User: What is the target?

Reply: It is a DUF2188 domain-containing protein from Bacillaceae, possibly just one domain of it.

User: Here is the target sequence: MSRMIVTVKRGKKWANILDGNYRSSSTHLTQQDAIEVAKNRAQQKGYEHVIYRKDGTIREVNKYLPLTIQK

And the starting antibody Fv: VH: EVQLVQSGAEVKKPGESLKISCKGSGYSFTDYYIGWVRQMPGKGLEWMGVIYLDDSETRYSPSFQGQVTISADKSISTAYLQWSSLKASDTAMYYCAREGSEDEESSGYGDTLVWGKGTTVTVSS VL: QSVLTQPPSASGTPGQRVTISCSGSSSNIEYINIYWYQQLPGTAPKLFIYRNDNRPSGVPDRFSGSKSGTSASLAISGLRSEDEADYYCAAIDVATVTRVFGTGTKVTVL

Computed backbone of the complex, before any changes:
């Protein structure tokens, strides 16, 4: 199964959380900045990217596959 | 070999303090997390909280926030779970568990999880 | 929505397939990674499934995890007497970034 990165509100900031980690991978002042960072990582690694609204509902789910795996 | 060695069984009275330990060996202690899990007699598993061993940051389940203290002494590779005043309802088995962070290069999450054998705590008059 | 609900018990005879469900209080369980633990009597829990359907090394392939819609499932094919244990699902509560265990299922081999 593909791995998952989650963008969620944490206090006054937005956090990107990889899978079962308790600690965030990165934190940002705005949702848009957090989304951009997580999207870039998800596109590179083929992660699923789940974006939450500040009220805890899901805003968006994006599935990425590495379009070309050239090693 | 990677091991978590937990301190021995405790028999205590209400109102007493207690600090139980979980010593990690066979690995780089500060590269991992230590979580604590309670299991009351005949009941299910309850996640209590976790300590990140690089900077000692803690997170608690809302049910346990303010009820216990999680700490560590990195110089002896040991994590602790501590009560300032025990209650009879604290009678339970307490497990520690080591978890690794699932970074972008990790593919073996299941192999990084290690459980201690548990510490029985009995609190009675 | 920090509750993962499991049936309190399940049973089967040797060789049968037993399935244990795990459901959250919301319809978004599809986007939550589910873990499964086996706990034999008197022992610490052991991880059997991580990230919904992955088995750690040493776990028999007759154990499988899946998710469908609003629930996750652990299936035990070819039930054996040594599978008699308690089984717990677990997940991370996204709002608190904390781990939550399911209510537990006792599997009995008849």
């Amino acid at each position: 199964m593909s791995r998952m990165i989650v963008t969620v509100k944490r206090g006054k900031k937005w956090a990107n959380i990889l899978d079962g980690n308790y600690r965030s991978s990165s934190t940002h002042l705005t949702q848009q900045d957090a989304i951009e960072v997580a999207k870039n990582r998800a596109q590179q690694k083929g992660y699923e990217h789940v974006i939450y609204r500040k009220d805890g509902t899901i805003r968006e789910v994006n599935k990425y596959l590495p379009l070309t795996i050239q090693k | 070999e990677v091991q978590l060695v937990q301190s021995g069984a405790e028999v205590k009275k209400p109102g007493e303090s207690l600090k139980i330990s979980c010593k990690g060996s066979g690995y780089s202690f500060t590269d991992y997390y230590i979580g604590w899990v309670r299991q009351m007699p005949g009941k299910g598993l309850e996640w209590m909280g976790v300590i990140y061993l690089d900077d000692s940051e803690t997170r608690y389940s809302p049910s346990f926030q303010g009820q216990v203290t999680i700490s560590a002494d990195k110089s002896i590779s040991t994590a602790y779970l501590q009560w300032s005043s025990l209650k009879a309802s604290d009678t339970a088995m307490y497990y520690c568990a080591r978890e690794g962070s699932e970074d972008e290069e990790s593919s073996g999450y299941g192999d990084t999880l290690v459980w201690g054998k548990g510490t029985t705590v009995t609190v009675s008059s | 929505q920090s509750v993962l609900t499991q049936p309190p018990s399940a049973s089967g005879t040797p060789g049968q397939r037993v399935t244990i469900s795990c459901s959250g209080s919301s319809s978004n369980i599809e986007y939550i990674n589910i873990y499964w633990y086996q706990q034999l009597p008197g022992t610490a829990p052991k991880l059997f499934i991580y990230r919904n359907d992955n088995r750690p090394s040493g776990v028999p392939d007759r154990f499988s995890g899946s998710k469908s819609g609003t629930s996750a499932s652990l299936a035990i094919s070819g039930l054996r007497s040594e599978d008699e244990a308690d089984y717990y699902c677990a997940a991370i509560d996204v709002a608190t970034v904390t781990r939550v265990f399911g209510t537990g299922t006792k599997v009995t081999v008849l």

Where does it sit?

Reply: Every structure and outcome here is a computed prediction, untested by experiment. H: and L: mark the antibody's heavy and light chains, numbered sequentially, and unprefixed residues are the target's.

The site centers on the loop from Asp19 to Arg23, where both chains surround Tyr22 and CDR-H2 carboxylates meet Arg23. CDR-H3 reaches Arg3 and the helix bearing Arg41 and Lys45, while the light chain covers a hydrophobic patch around Val50.

User: The first round is H:Y52T/H:R59V/H:E104D/H:S106Y. What happens?

Reply: H:Tyr52 packs and hydrogen-bonds along Tyr22 and Arg23, and H:Arg59 sits near the like-charged Arg10. H:Glu104 forms a salt bridge with Arg41, and H:Ser106 bonds to Arg3 through its backbone.

The variant scores below the starting design, which remains the incumbent. No reliable pose emerges, though the shorter aspartate may struggle to reach Arg41.

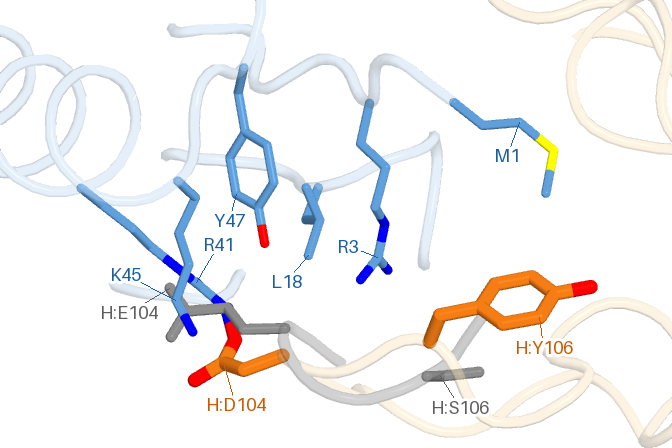
H:E104D and H:S106Y near Arg3, Arg41 and Lys45, with old side chains gray, new ones orange and target residues blue. Throughout, dashed lines are the polar contacts of just the one model drawn; the discussion ignores those that don't recur across predictions.

User: What about H:S101D/L:N33S/L:T98M?

Reply: H:Ser101 grazes Asn21, L:Asn33 hydrogen-bonds to Asp19, and L:Thr98 has no stable contact.

This combination outperforms the start in silico and becomes the incumbent. H:Asp101 packs against Asn21 and hydrogen-bonds to the backbone of Tyr22 and Arg23, bonds that H:Tyr52 gives up. L:Ser33 keeps the Asp19 bond, and L:Met98 stays clear. A carboxylate suits backbone amides, which may explain the gain, although no mutation is tested alone.

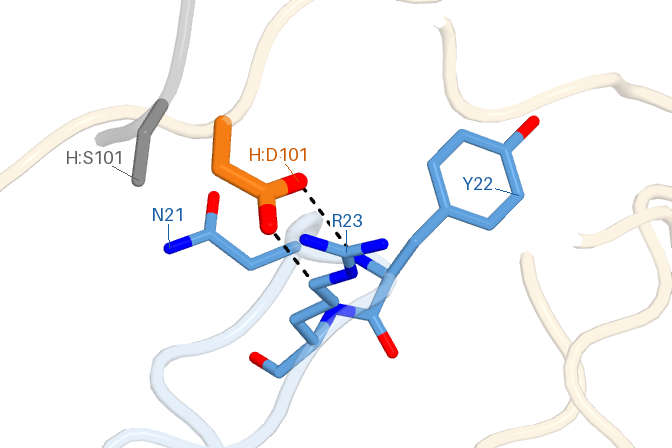
H:S101D beside Asn21, Tyr22 and Arg23.

User: How does H:D55T/L:R51G/L:D53P do?

Reply: H:Asp55 pairs with Arg23, L:Arg51 lies against Arg3 despite their shared charge, and L:Asp53 bonds to the Met1 backbone.

By the model, the variant is less likely to bind, and its placement is uncertain. Glycine and proline together might distort CDR-L2.

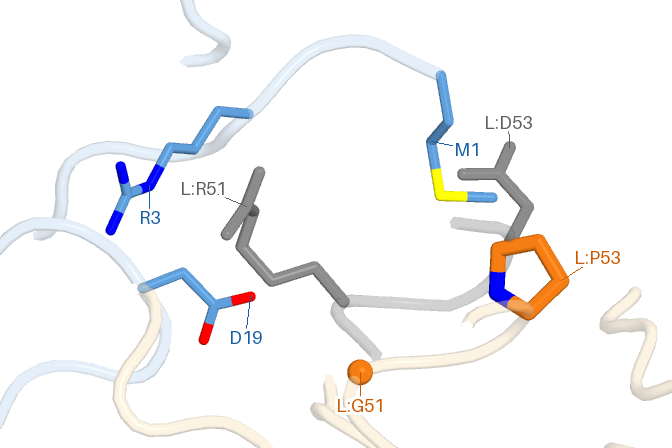
L:R51G and L:D53P near Met1, Arg3 and Asp19.

User: And H:V50S/H:D54N/L:Y35N/L:R51S?

Reply: H:Val50 and L:Tyr35 brush Tyr22 and Gly20, respectively. H:Asp54 pairs with Arg23, and L:Arg51 rests on Arg3.

The set is predicted to destabilize the complex severely, leaving no trustworthy pose. Smaller polar side chains may remove support around the central loop.

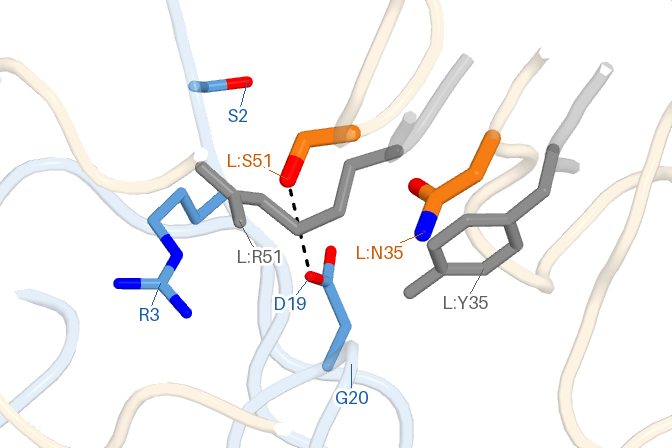
L:R51S and L:Y35N near Arg3, Asp19 and Gly20.

User: What comes of H:E104F/L:N28I/L:Y31F/L:S33K?

Reply: H:Glu104 pairs with Arg41 and lies along Lys45 and Tyr47. L:Asn28 touches Ile58, L:Tyr31 covers Val50, Ile58 and Val61, and L:Ser33 bonds to Asp19.

This scores far below the incumbent. The geometry is unresolved, but phenylalanine cannot form the salt bridge, and lysine may be too long for the space beside Asp19.

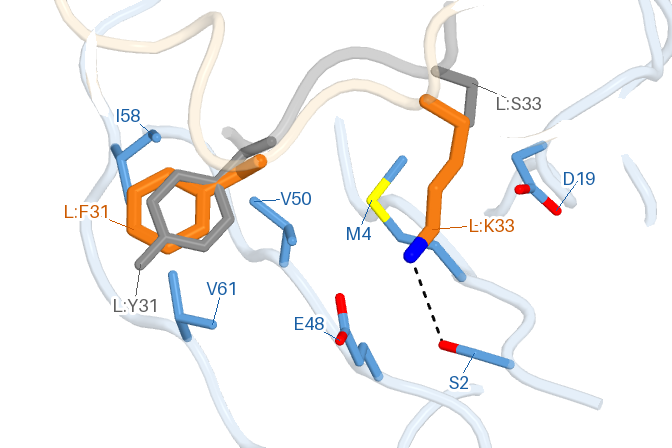
L:Y31F and L:S33K with Asp19, Val50, Ile58 and Val61.

User: Next is H:Y33W/H:D54E/H:E104V/L:Y31R.

Reply: H:Tyr33 packs against Tyr22, H:Asp54 and H:Glu104 pair with Arg23 and Arg41, and L:Tyr31 lies on the Val50 patch.

The variant underperforms in silico, without a dependable pose. Plausibly, valine forfeits the attraction to the basic helix, while arginine puts charge on a hydrophobic surface.

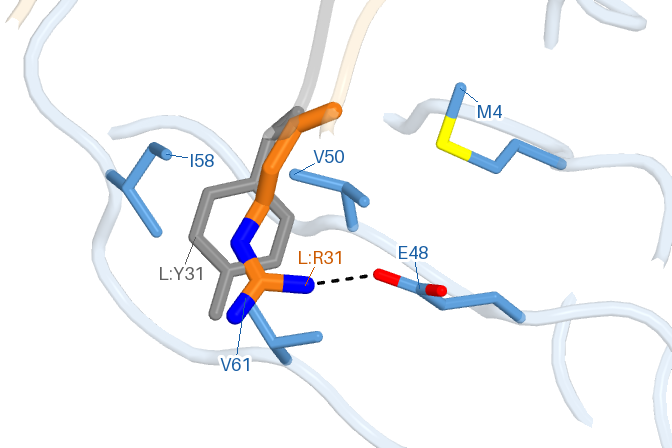
L:Y31R near Val50, Ile58 and Val61.

User: What does H:Y52D/L:N28K/L:R51Y/L:V97I do?

Reply: Beforehand, H:Tyr52 packs against Tyr22 and Arg23, L:Asn28 against Ile58, L:Arg51 against Arg3 and L:Val97 against Tyr22.

The model finds this design more likely to bind, so it takes over as incumbent. H:Asp52 forms a salt bridge with Arg23, as H:Asp55 and H:Glu57 lose theirs. L:Tyr51 meets Arg3 without repulsion, and L:Lys28 makes no lasting contact. L:Ile97 spans Arg10, Ile17 and Tyr22, so its extra carbon may fill that groove better, but the credit belongs to the set.

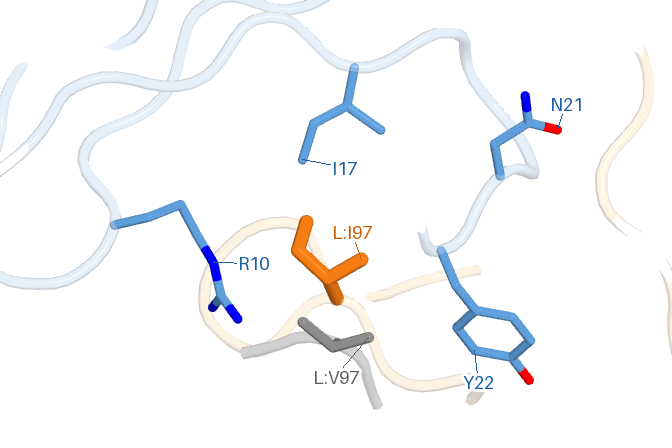
L:V97I among Arg10, Ile17 and Tyr22.

User: Now consider H:Y33D/L:V94I/L:I97F.

Reply: H:Tyr33 packs against Tyr22 and hydrogen-bonds to Arg23. L:Val94 touches the target's Tyr52, and L:Ile97 occupies its groove.

Binding becomes much less likely, by the model, and no clear pose remains. Aspartate removes a ring beside Tyr22, and the larger light-chain residues could overfill their spaces.

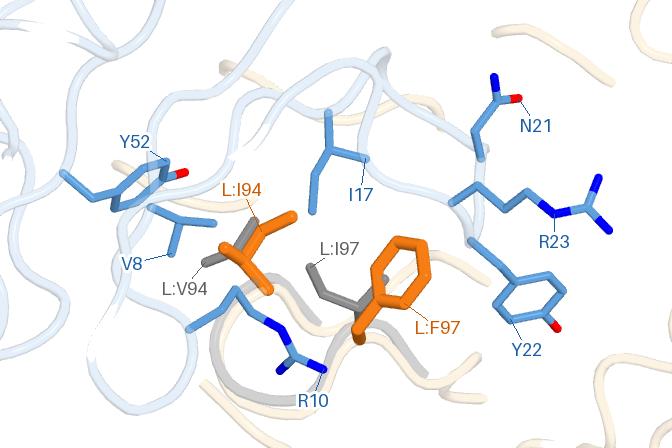
L:I97F and L:V94I near Ile17, Tyr22 and Tyr52, with the variant overlaid on the earlier design's pose.

User: How about L:S33I/L:Y51F/L:R99V?

Reply: L:Ser33 bonds to Asp19, L:Tyr51 leans on Arg3, and L:Arg99 hydrogen-bonds to Tyr22 and the Gly20 backbone.

These score well below the incumbent. The model cannot place the variant reliably, but none of the new side chains can hydrogen-bond, which probably leaves the loop's polar groups unsatisfied.

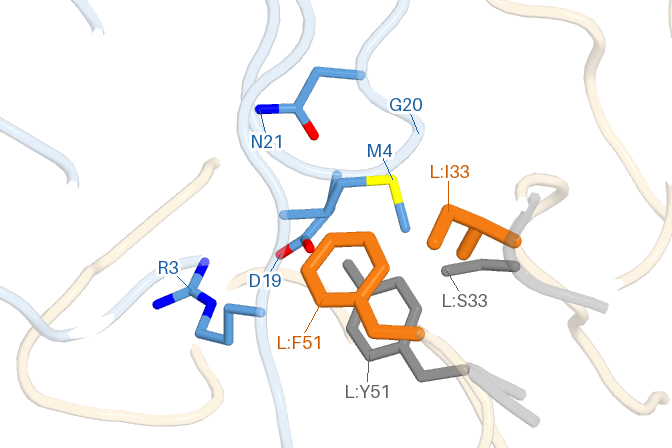
L:Y51F and L:S33I near Arg3, Asp19 and Gly20.

User: And H:D52E/H:D101E/L:R99F?

Reply: H:Asp52 pairs with Arg23, H:Asp101 holds the backbone of Tyr22 and Arg23, and L:Arg99 bonds to Gly20 and Tyr22.

A large destabilization of the complex is predicted, with the pose left in doubt. Longer acids may overshoot their partners, and losing L:Arg99 is shared with the previous round.

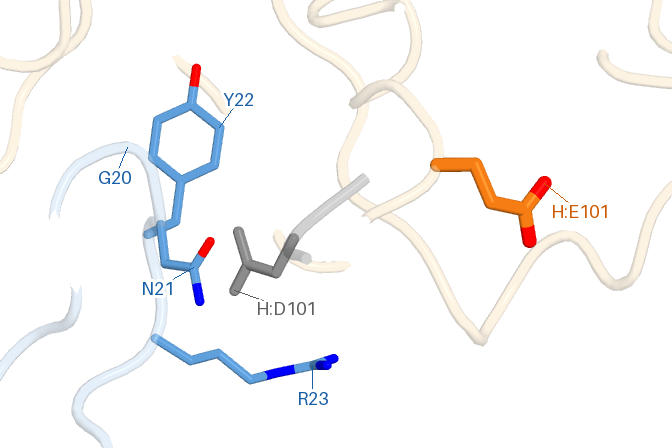
H:D101E beside Asn21, Tyr22 and Arg23, with the variant overlaid on the earlier design's pose.

User: What is the result of H:Y33F/H:D54V/L:Y51R?

Reply: H:Tyr33 contacts Tyr22 and bonds to Arg23, H:Asp54 pairs with Arg23, and L:Tyr51 rests on Arg3.

Together they are predicted to stabilize the complex, giving a new incumbent. H:Phe33 packs against Tyr22 and Arg23, H:Val54 only skims Arg23, and the restored L:Arg51 again adjoins Arg3. Elsewhere, H:Glu104 picks up Tyr47 and L:Asn52 meets Met1. The contacts do not readily explain the gain, though H:Asp52 may make a second acid at Arg23 unnecessary.

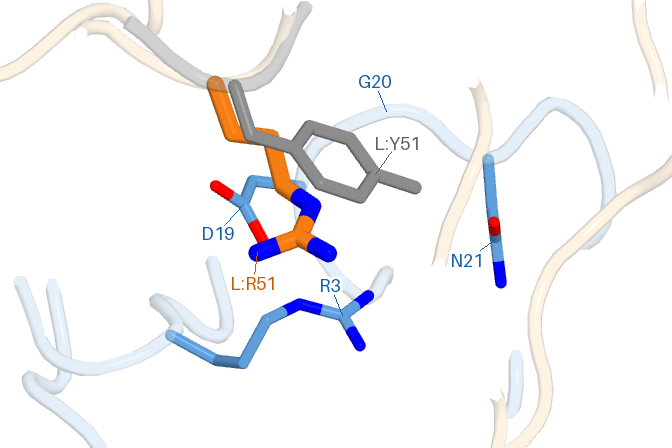
L:Y51R near Arg3 and Asp19.

User: Then H:E102H/H:E104S/L:S33K?

Reply: H:Glu102 forms a salt bridge with Arg3, H:Glu104 now pairs with both Arg41 and Lys45, and L:Ser33 bonds to Asp19.

In silico, the variant underperforms badly and finds no convincing pose. Removing acids that face basic residues while adding a lysine probably spoils the charge match.

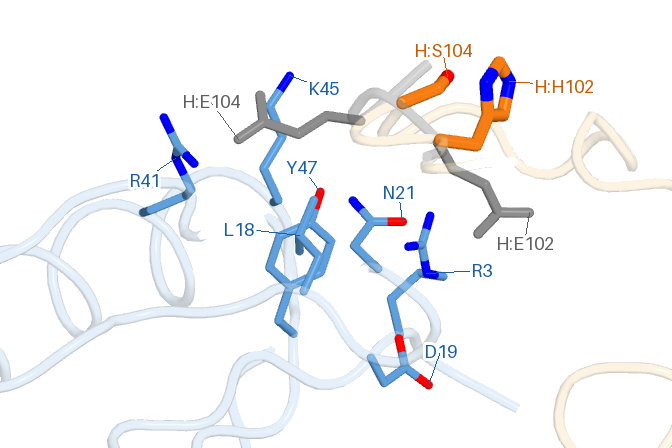
H:E104S and H:E102H near Arg3, Arg41 and Lys45, with the variant overlaid on the earlier design's pose.

User: What about L:Y35R/L:R51K/L:I92L?

Reply: L:Tyr35 grazes Gly20, L:Arg51 packs against Arg3, and L:Ile92 sits on Gly20.

The result falls far below the incumbent. L:Arg35 has no stable contact, L:Lys51 keeps the repulsion from Arg3 without the packing, and L:Leu92 shifts to Tyr22. H:Glu104 also loses its packing against Lys45. The fit around Gly20 seems sensitive to shape.

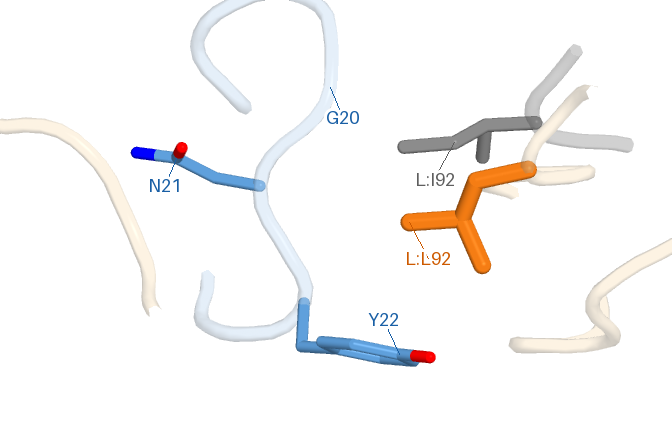
L:I92L beside Gly20, Asn21 and Tyr22.

User: How does H:F33D/H:E99P/L:K28R/L:Y31R fare?

Reply: H:Phe33 and H:Glu99 both pack against Tyr22, the glutamate also hydrogen-bonding to it. L:Lys28 now bonds to the Gly56 backbone, and L:Tyr31 covers the Val50 patch.

The model rates it much less likely to bind and offers no firm pose. Both rings give way to charged groups, presumably costing hydrophobic packing, and proline could bend CDR-H3.

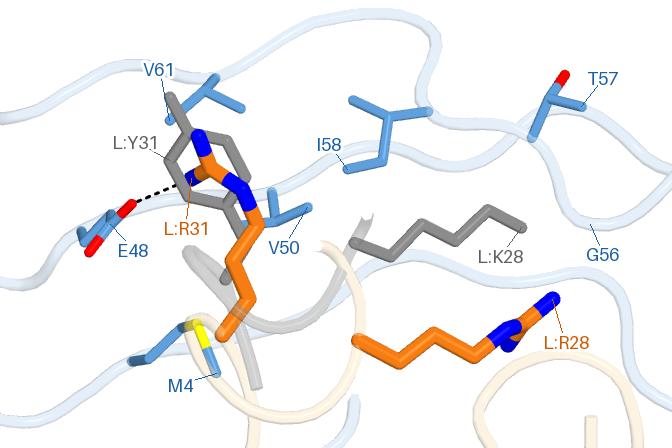
L:Y31R and L:K28R near Val50, Gly56, Ile58 and Val61.

User: And H:F33W/H:E104V/L:Y31N/L:I32L?

Reply: H:Phe33 lies against Tyr22 and Arg23, H:Glu104 pairs with Arg41 and Lys45, L:Tyr31 spans the patch, and L:Ile32 brushes Met4.

This underperforms by a wide margin in silico. H:Trp33 and L:Leu32 keep similar contacts, but H:Val104 leaves the helix, and L:Asn31 retains only Ile58. Those losses probably outweigh a new salt bridge between H:Asp101 and Arg23.

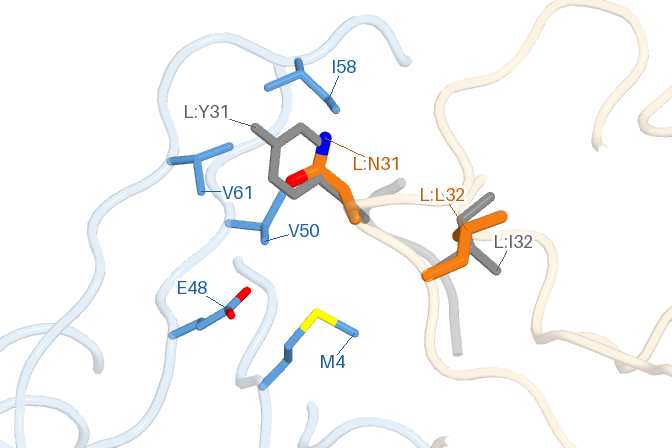
L:Y31N and L:I32L near Met4, Val50, Ile58 and Val61.

User: What happens with H:D31A/H:D101R/L:T96K?

Reply: H:Asp31 and L:Thr96 lightly touch Arg23 and Arg10, respectively. H:Asp101 packs along Asn21 to Arg23 and bonds to the loop's backbone.

The variant scores about level with the incumbent, which stays. H:Arg101 makes a backbone-to-backbone bond with Gly20, H:Ala31 bonds to Arg23 through its backbone, and L:Lys96 stays clear. The backbones of H:Thr30 and H:Gly100 also engage the loop, perhaps compensating for the aspartate and for packing lost by H:Glu104.

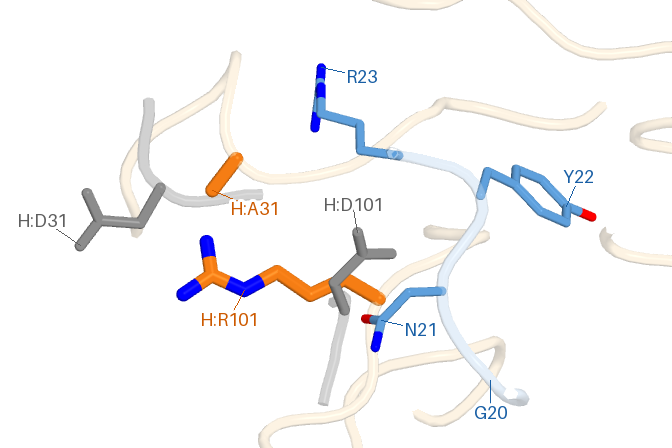
H:D101R and H:D31A beside Gly20, Tyr22 and Arg23.

User: How about H:R59H/L:K28N/L:Y35F/L:R51K?

Reply: H:Arg59, near Arg10, bonds to the Tyr22 backbone, and L:Lys28 to that of Gly56. L:Tyr35 skims Gly20, and L:Arg51 rests on Arg3.

The set is predicted to destabilize the complex strongly. H:His59 and L:Asn28 merely brush Arg10 and Ile58, L:Phe35 loses contact, and L:Lys51 again brings like charge without packing. The lost hydrogen bonds and packing likely add up.

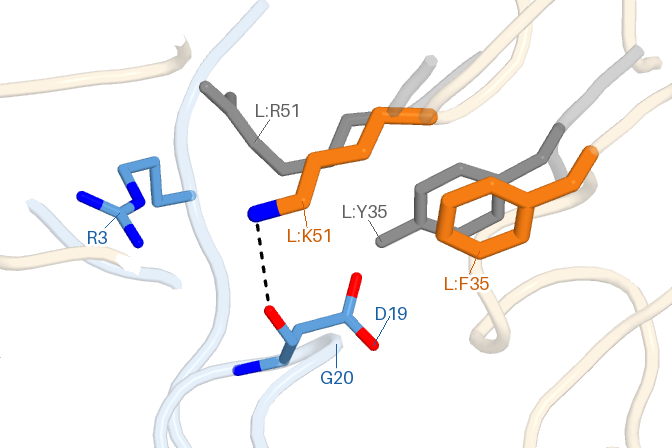
L:R51K and L:Y35F near Arg3, Asp19 and Gly20.

User: Which design is best overall?

Reply: The incumbent from round eleven, carrying H:Y33F/H:Y52D/H:D54V/H:S101D/L:N28K/L:N33S/L:V97I/L:T98M. It scores far above the start, with a moderately confident predicted interface.

Its sequence is: VH: EVQLVQSGAEVKKPGESLKISCKGSGYSFTDYFIGWVRQMPGKGLEWMGVIDLVDSETRYSPSFQGQVTISADKSISTAYLQWSSLKASDTAMYYCAREGDEDEESSGYGDTLVWGKGTTVTVSS VL: QSVLTQPPSASGTPGQRVTISCSGSSSKIEYISIYWYQQLPGTAPKLFIYRNDNRPSGVPDRFSGSKSGTSASLAISGLRSEDEADYYCAAIDVATIMRVFGTGTKVTVL

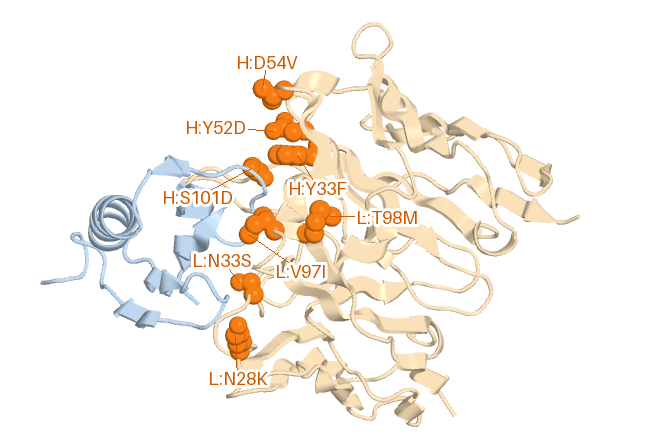
The whole final complex, with the target pale blue, the binder pale orange and side chains differing from the start as orange spheres.

User: So what does this target want from a binder?

Reply: The predictions favor enclosing Tyr22 with an aromatic ring at H:33, a branched aliphatic residue at L:97, and hydrogen bonds from H:Glu99 and L:Arg99. They favor acids facing the basic residues: H:Asp52 at Arg23, H:Glu102 at Arg3, and H:Glu104 at Arg41 and Lys45. Aspartate suits H:101, though backbone bonds may substitute for it.

Elsewhere, they favor tyrosine at L:31 over the hydrophobic patch, a small polar residue at L:33 for Asp19, and arginine or tyrosine at L:51 to pack against Arg3.

Since mutations come in groups, the warnings are inferences. Avoid stripping the acids from H:102 and H:104, charging H:33 or L:31, putting bulk at L:33, shortening L:51, or making L:99 hydrophobic.